The target is a DUF59 domain-containing protein from Thermoprotei.

Target sequence: MTENRKTGRYRIFNTEIRKILRDATKIYNKYRSPEANAKILRIEDEILIVRFDGSFCETCGINDWIDDFRYQLMNMGINTEIKEIIEVDESSRIAVFRIKSFENN

Starting nanobody (both chains are numbered sequentially): QVQLVESGGALVQPGGSLRLSCAASGFTVSTDSVRWYRQAPGKEREWVAGMYSEYNVISYEDSVKGRFTISRDDARNTVYLQMNSLKPEDTAVYYCNVNVGGSYWGQGTQVTVSS

The two are predicted to dock like this:
């Protein structure tokens, strides 16, 4: 049985989610720099748009580097799915994440 | 004043096609994000597709990917949702939405897919 007692209270948790998203970004960058650097471009309700810059784009593992961000969010209580990975240029990608749930752990 | 007006909803047979329109005023579709949602009776409104124009990003919910296409006409300040290979489960009221200093919704347009 899956209960979401936070249904209809998403606005209250928006500030908390935003802080976690920013903290996850800092952790990702601290651990993955200089090969990858993440920057949140937009947080709009359930949609999160993140730009990734770096030499990881020259590898076969681009999706894995971006998926590491999803795992970082999951470890901090934010479950997401990657909807799109879009090439901006040879060293940059934009990834669209959809937030599926949030559990404050 | 921000306004969104959806049109193009109709009754169609399974496998048919429709194009929905979202006519916008009070903001510019080429620089702001416009999203399509739908709501079937007794269900929560669900995100279907988004056009995040500032970043040249388009994204779709998995169940419509490959069948639905979002596009825009900058001259008419209008966003479209081309819906192909329609299924009964696509039956819903379709809404467009923008977030420009507040969340704004249109009135919705009914799509019914039935034999």
């Amino acid at each position: 049985m899956t209960e979401n007692r936070k249904t209809g209270r998403y606005r209250i948790f928006n500030t908390e989610i935003r802080k976690i998203l920013r903290d996850a970004t800092k952790i990702y960058n601290k651990y993955r720099s200089p090969e990858a650097n993440a920057k949140i471009l937009r947080i709009e309700d359930e949609i999160l748009i993140v730009r990734f810059d770096g030499s990881f784009c020259e590898t076969c593992g681009i999706n894995d580097w971006i998926d590491d961000f999803r795992y970082q969010l999951m470890n901090m209580g934010i479950n997401t799915e990657i909807k799109e990975i879009i090439e901006v240029d040879e060293s940059s990608r934009i990834a669209v994440f959809r937030i599926k749930s949030f559990e404050n752990n | 004043q921000v306004q969104l007006v959806e049109s193009g909803g109709a009754l169609v047979q399974p496998g048919g096609s429709l194009r929905l329109s979202c006519a916008a005023s009070g903001f510019t579709v080429s620089t702001d994000s416009v999203r399509w949602y739908r709501q079937a009776p007794g269900k929560e409104r669900e995100w279907v597709a988004g056009m995040y124009s500032e970043y040249n990003v388009i994204s779709y919910e998995d169940s419509v990917k490959g069948r639905f296409t979002i596009s825009r006409d900058d001259a008419r300040n209008t966003v479209y949702l081309q819906m192909n290979s329609l299924k009964p489960e696509d039956t819903a009221v379709y809404y467009c939405n923008v977030n420009v200093g507040g969340s704004y919704w249109g009135q919705g347009t009914q799509v019914t897919v039935s034999s």

All structures and binding outcomes described here are computed predictions, and none has been measured.

## Variant 1: E54I and N99L

In the binder's CDR2, E54 forms a salt bridge with target R42, while N99 in CDR3 only grazes target R42 and E44. E54I and N99L make both positions hydrophobic.

The variant scores below the starting design, which is kept. No reliable binding arrangement emerges. Losing a salt bridge and placing nonpolar groups beside charged ones could both be costly.

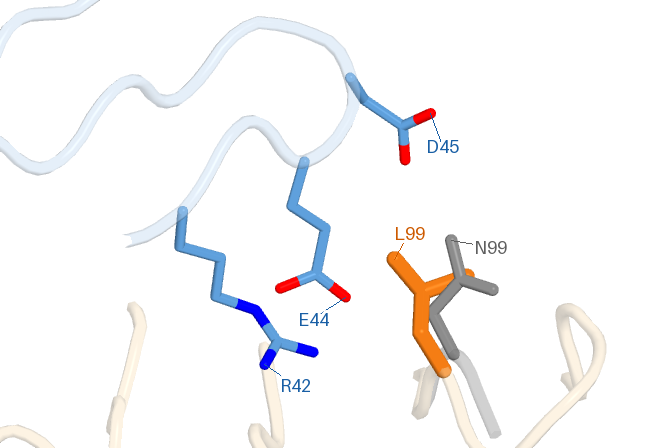
N99L near target R42, E44 and D45, overlaid on the earlier pose, with the old side chain gray, the new one orange and target residues blue. Only one of the repeated predictions is pictured each time, with dashes for its possible hydrogen bonds; only those that persist from model to model count as bonds in the text.

## Variant 2: Y52D and I58F

Both substitutions lie in CDR2. Binder Y52 rests against target I47 and I49, and I58 brushes target E84.

This pair also scores below the start and is dropped. Its placement on the target is uncertain. Aspartate seems a poor replacement for a ring covering two isoleucines, though the bulkier F58 may contribute.

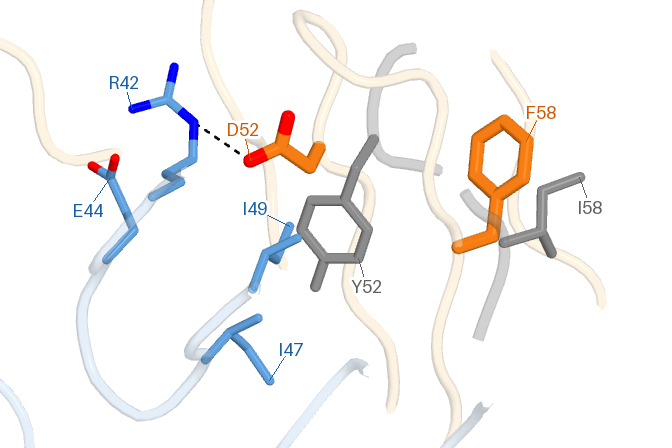
Y52D and I58F with target R42, E44, I47 and I49.

## Variant 3: N56D and V57T

Binder N56, in CDR2, has no lasting contact with the target, whereas its neighbor V57 touches target I86.

With N56D and V57T, the design scores far below the start, which remains in place. The complex cannot be modelled with confidence. Threonine resembles valine in shape but brings a hydroxyl to a hydrophobic contact, a possible penalty that cannot be separated from the new charge at 56.

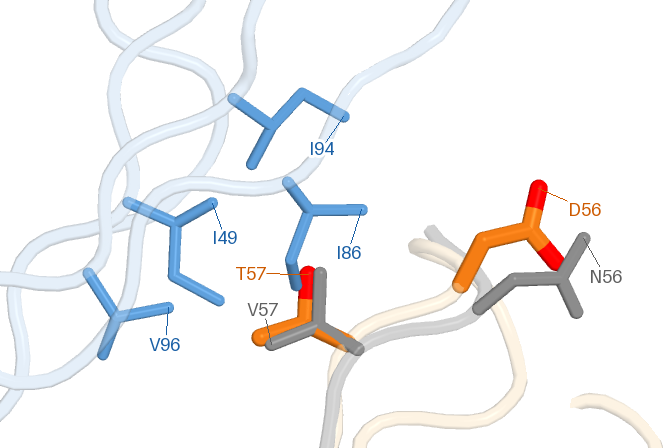
V57T and N56D overlaid on the earlier pose, with target I49, I86, I94 and V96.

## Variant 4: R35K

Binder R35, in CDR1, forms salt bridges with target E44 and D45. It also lies against E44 and hydrogen bonds to its backbone. R35K keeps the charge on a slimmer side chain.

The variant scores far above the start and becomes the best design so far. K35 retains the packing and salt bridge with E44, without the other two interactions. Meanwhile, binder Y37 and W47 gain packing against target E46, and Y52 against E44. Replacing the broad guanidinium group probably lets these aromatic residues settle closer.

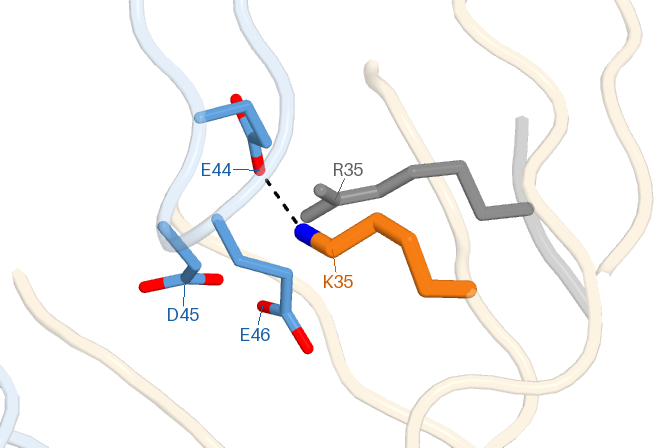
R35K beside target E44, D45 and E46.

## Variant 5: K35R, Y55L and S59K

K35R restores arginine opposite target E44. In CDR2, Y55L replaces a tyrosine that touches target L41 and hydrogen bonds to its backbone, and S59K replaces a serine that hydrogen bonds to target E84.

The combination scores far below the best design so far and is discarded, with no dependable structure to inspect. Undoing R35K is a likely cause, but either CDR2 substitution could add to the loss.

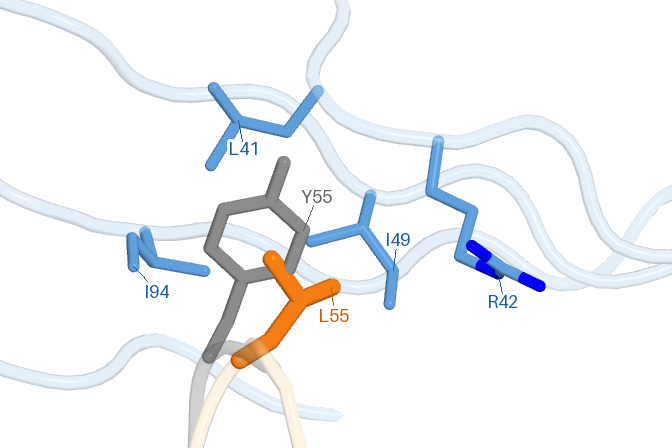
Y55L overlaid on the earlier pose, with target L41, R42, I49 and I94.

## Variant 6: Y52H and Y104R

Binder Y52 now spans target E44, I47 and I49. Y104, in CDR3, leans on target N4.

Y52H with Y104R scores far below the best design so far, and neither is kept. H52 reaches only I49, and R104 finds no stable partner. The binder shifts, gaining contacts with target I94 and V96 but losing K35's packing on E44 and W47's on E46. A smaller, more polar ring at 52 may be unable to hold the original arrangement.

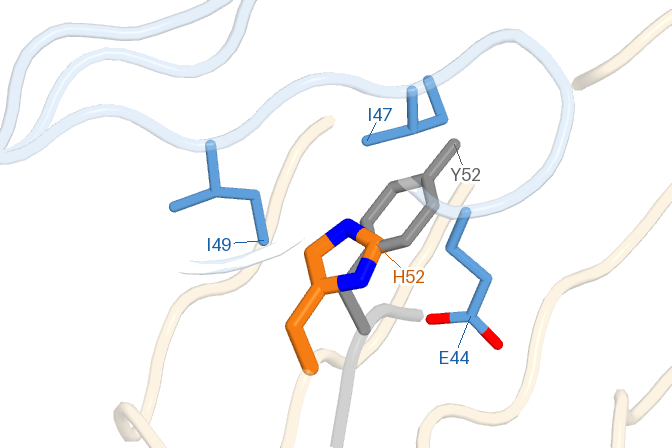
Y52H with target E44, I47 and I49.

## Variant 7: K35R, S59G and Y104L

These substitutions alter the binder's salt bridge to target E44 (K35), its hydrogen bond to E84 (S59) and its contact with N4 (Y104).

The result scores far below the best design so far and is set aside. The binder has no well-defined placement. Arginine at 35 is again a suspect, and glycine cannot supply serine's hydroxyl, but the individual effects are unresolved.

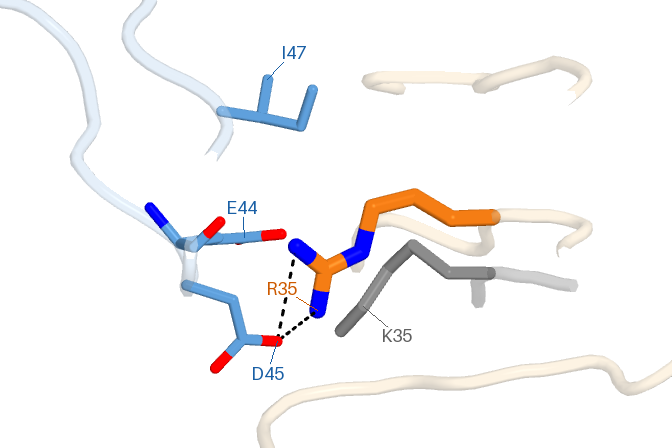
K35R with target E44, D45 and I47.

## Variant 8: Y52E

Y52E alone replaces the binder ring that covers target E44, I47 and I49.

It scores far below the best design so far, so tyrosine stays. Although no trustworthy pose is available, the loss belongs to this one position. Glutamate would remove aromatic packing from the isoleucines and bring a negative charge near E44.

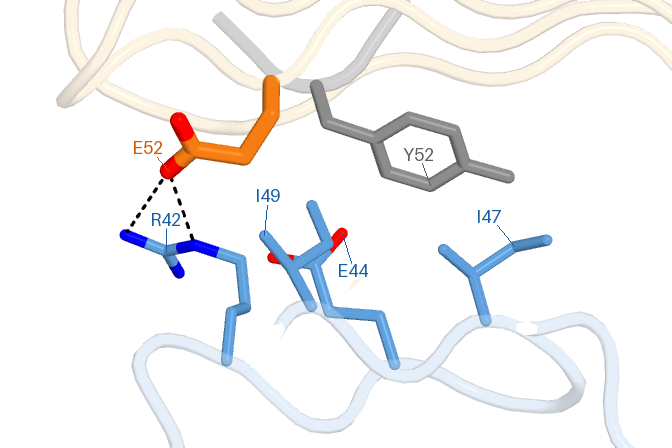
Y52E with target R42, E44, I47 and I49.

## Variant 9: E54D, Y55V and Y104V

E54D shortens the binder's acidic partner for target R42. Y55V and Y104V replace the tyrosines touching target L41 and N4, respectively.

Together they score above the best design so far, and all three are carried forward. D54 keeps the salt bridge and also packs against R42. V55 gives up the backbone hydrogen bond but touches both L41 and I49, while V104 has no persistent contact. Binder W47 trades target E46 for K83, S59 reaches V96, and the Y60 backbone hydrogen bonds to E84. A compact side chain at 55 may fit the hydrophobic patch well, although no substitution can be credited alone.

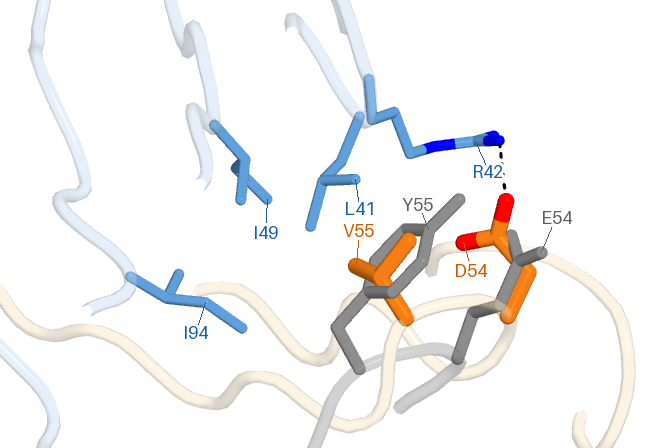
Y55V and E54D with target L41, R42, I49 and I94.

## Variant 10: S59R

Binder S59 hydrogen bonds to target E84 and sits against both E84 and V96. S59R introduces a long, positive side chain there.

This scores far below the best design so far and is rejected. The prediction settles on no convincing complex. Arginine could in principle pair with E84, but the site may be too tight for it, and target K83 and R98 are nearby.

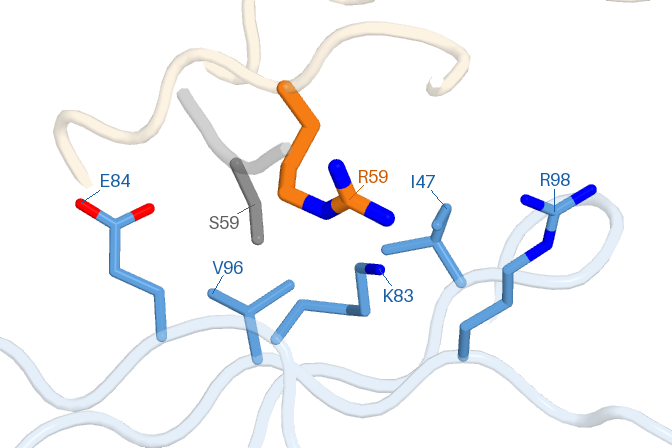
S59R with target I47, K83, E84, V96 and R98.

## Variant 11: K35R and D54E

In the current design, binder K35 forms salt bridges with target E44 and D45, and D54 with R42. K35R and D54E restore the starting residues.

The double reversion scores far below the best design so far, which is retained. All three salt bridges survive, yet R35 lacks lysine's packing on E44. Binder W47 also loses target K83, S59 loses V96, and S33 loses a hydrogen bond to R42. Given variant 4, arginine is the likelier cause: matching charges apparently does not ensure a close fit.

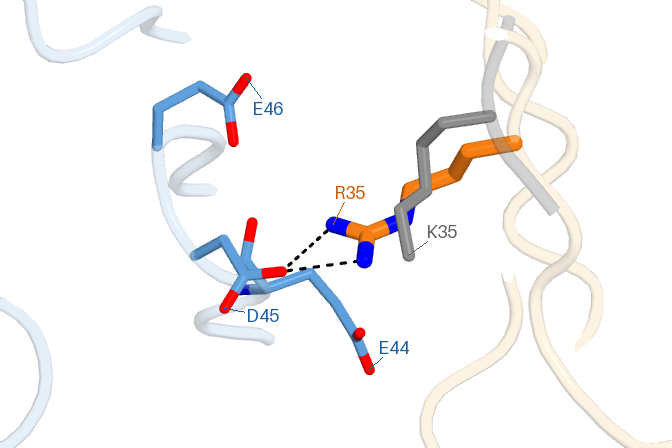
K35R beside target E44, D45 and E46.

## Variant 12: D54E and S103E

D54E lengthens the binder side chain paired with target R42. S103E adds an acid in CDR3, where serine only skims target R5 and K6.

The variant scores above the best design so far and takes its place. E54 maintains the R42 contacts, and E103 forms a salt bridge with K6. Both approach like charges, target E44 and D45 respectively. The new bridge plausibly outweighs that repulsion, though it is not tested separately. Since D54E is tolerated here, K35R looks more responsible for the previous loss.

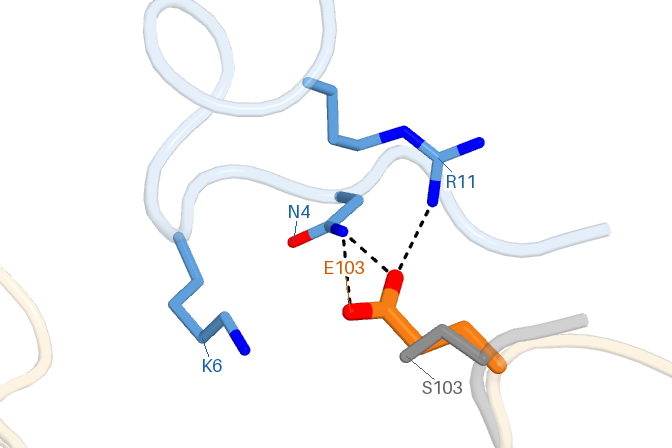
S103E with target N4, K6 and R11.

## Variant 13: E103Y

E103Y removes the binder charge that pairs with target K6 and lies close to D45.

The design scores far below the best so far, and E103 is kept. Y103 packs against D45 and hydrogen bonds to it, but the K6 bridge is gone. So are binder K35's bridge to D45, N99's hydrogen bond to E44 and S33's packing on E44. Tyrosine seems to gain its contacts at the expense of a wider polar network.

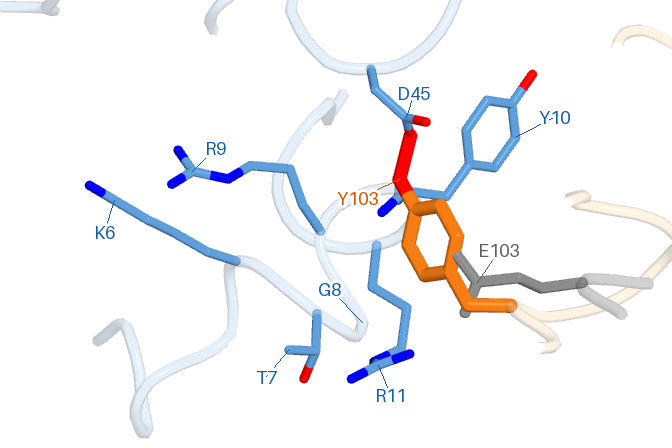
E103Y with target K6, R11, D45 and neighboring residues.

## Variant 14: E54R, V57I and N99Y

Binder E54 pairs with target R42, V57 touches I49 and I86, and N99 now hydrogen bonds to E44 and D45.

The three substitutions score far below the best design so far and are not adopted. The binder moves: R54 contacts target E44, I57 exchanges I86 for V96, and Y99 rests on F13. K35 loses both its packing and its salt bridge with E44. Reversing the charge opposite R42 and enlarging residue 99 could each drive this displacement.

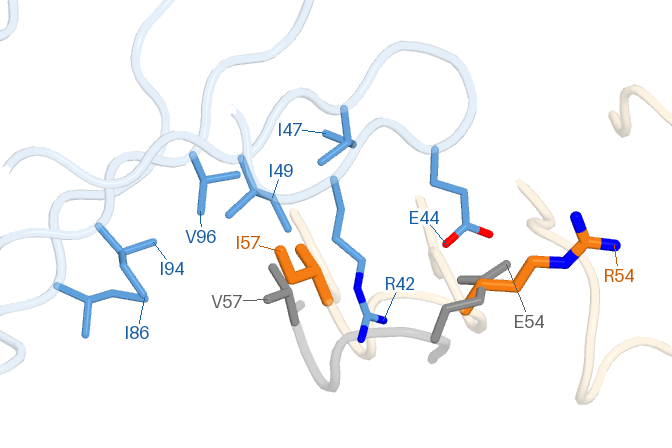
V57I and E54R with target R42, E44, I49, I86 and V96.

## Variant 15: S59D

In the best design so far, binder S59 sits against target E84. S59D places a short acid there.

It scores far below that design, and serine remains. The binding geometry is left uncertain, but repulsion from E84 and the added bulk are reasonable explanations.

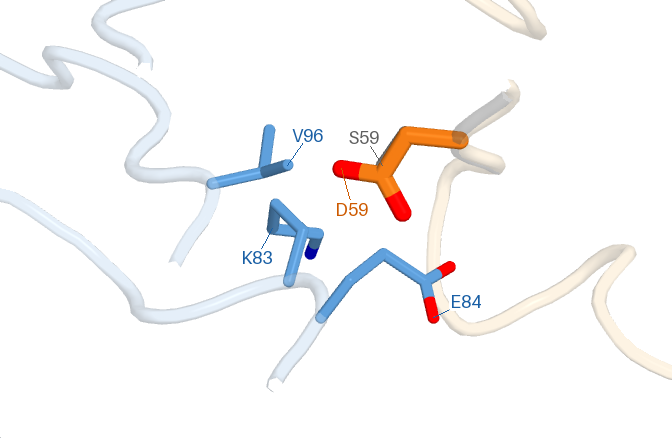
S59D overlaid on the earlier pose, with target K83, E84 and V96.

## Variant 16: S59K

S59K, this time alone, puts a positive charge where the binder's serine meets target E84.

It too scores far below the best design so far and is dropped. The binder docks differently, with K59 hydrogen bonding to the backbone of target E87. Since both charges fare poorly at 59, limited room is a more consistent explanation than charge sign.

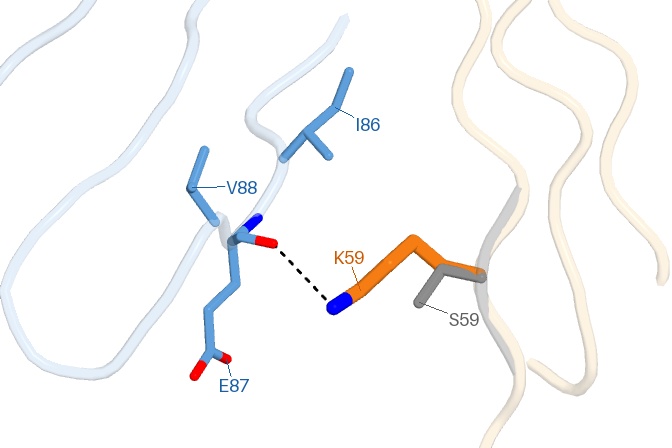
S59K with target I86, E87 and V88, with the old binder overlaid on the new pose.

## Variant 17: Y52R and V55A

Binder Y52 covers target E44, I47 and I49, while V55 touches L41 and I49.

Y52R with V55A scores far below the best design so far, which stands. No credible pose results. Arginine might complement E44, but both substitutions probably weaken coverage of the hydrophobic patch around I49.

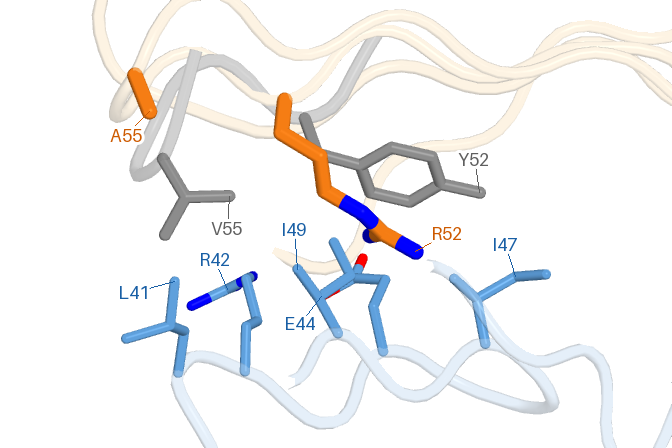
Y52R and V55A overlaid on the earlier pose, with target L41, R42, E44, I47 and I49.

## What the target asks of a binder

The best design overall is variant 12, carrying R35K, Y55V, S103E and Y104V, with position 54 back at glutamate. It scores far above the start, and its interface is modelled with confidence.

Final sequence: QVQLVESGGALVQPGGSLRLSCAASGFTVSTDSVKWYRQAPGKEREWVAGMYSEVNVISYEDSVKGRFTISRDDARNTVYLQMNSLKPEDTAVYYCNVNVGGEVWGQGTQVTVSS

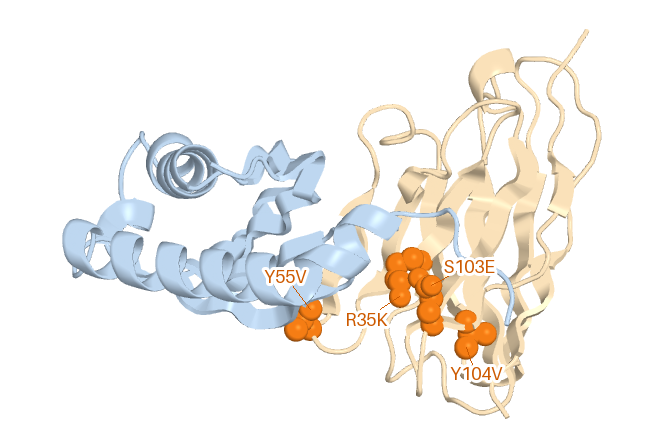
The final complex, with the target pale blue, the binder pale orange and side chains that differ from the start as orange spheres.

The predictions favor covering the target's hydrophobic strand residues L41, I47, I49 and I86 with tyrosine at binder position 52 and compact nonpolar side chains at 55 and 57. Framework W47 extends this packing. Framework Y37, Y60, D62 and K65 add polar contacts with target E46, K83 and E84, though none of these framework positions was varied.

Around that patch, the predictions favor lysine at binder 35 against target E44 and D45, with N99 hydrogen bonding to the same pair. They also favor either acid at 54 opposite target R42, glutamate at 103 opposite K6, and a small serine at 59 beside E84. A ring at 104 appears dispensable.

The clearest things to avoid are arginine at 35, a charged residue at 59, and replacing Y52 or E103 as these variants do. For predicted affinity against this target, a complementary charge seems to help only when its side chain also fits the space.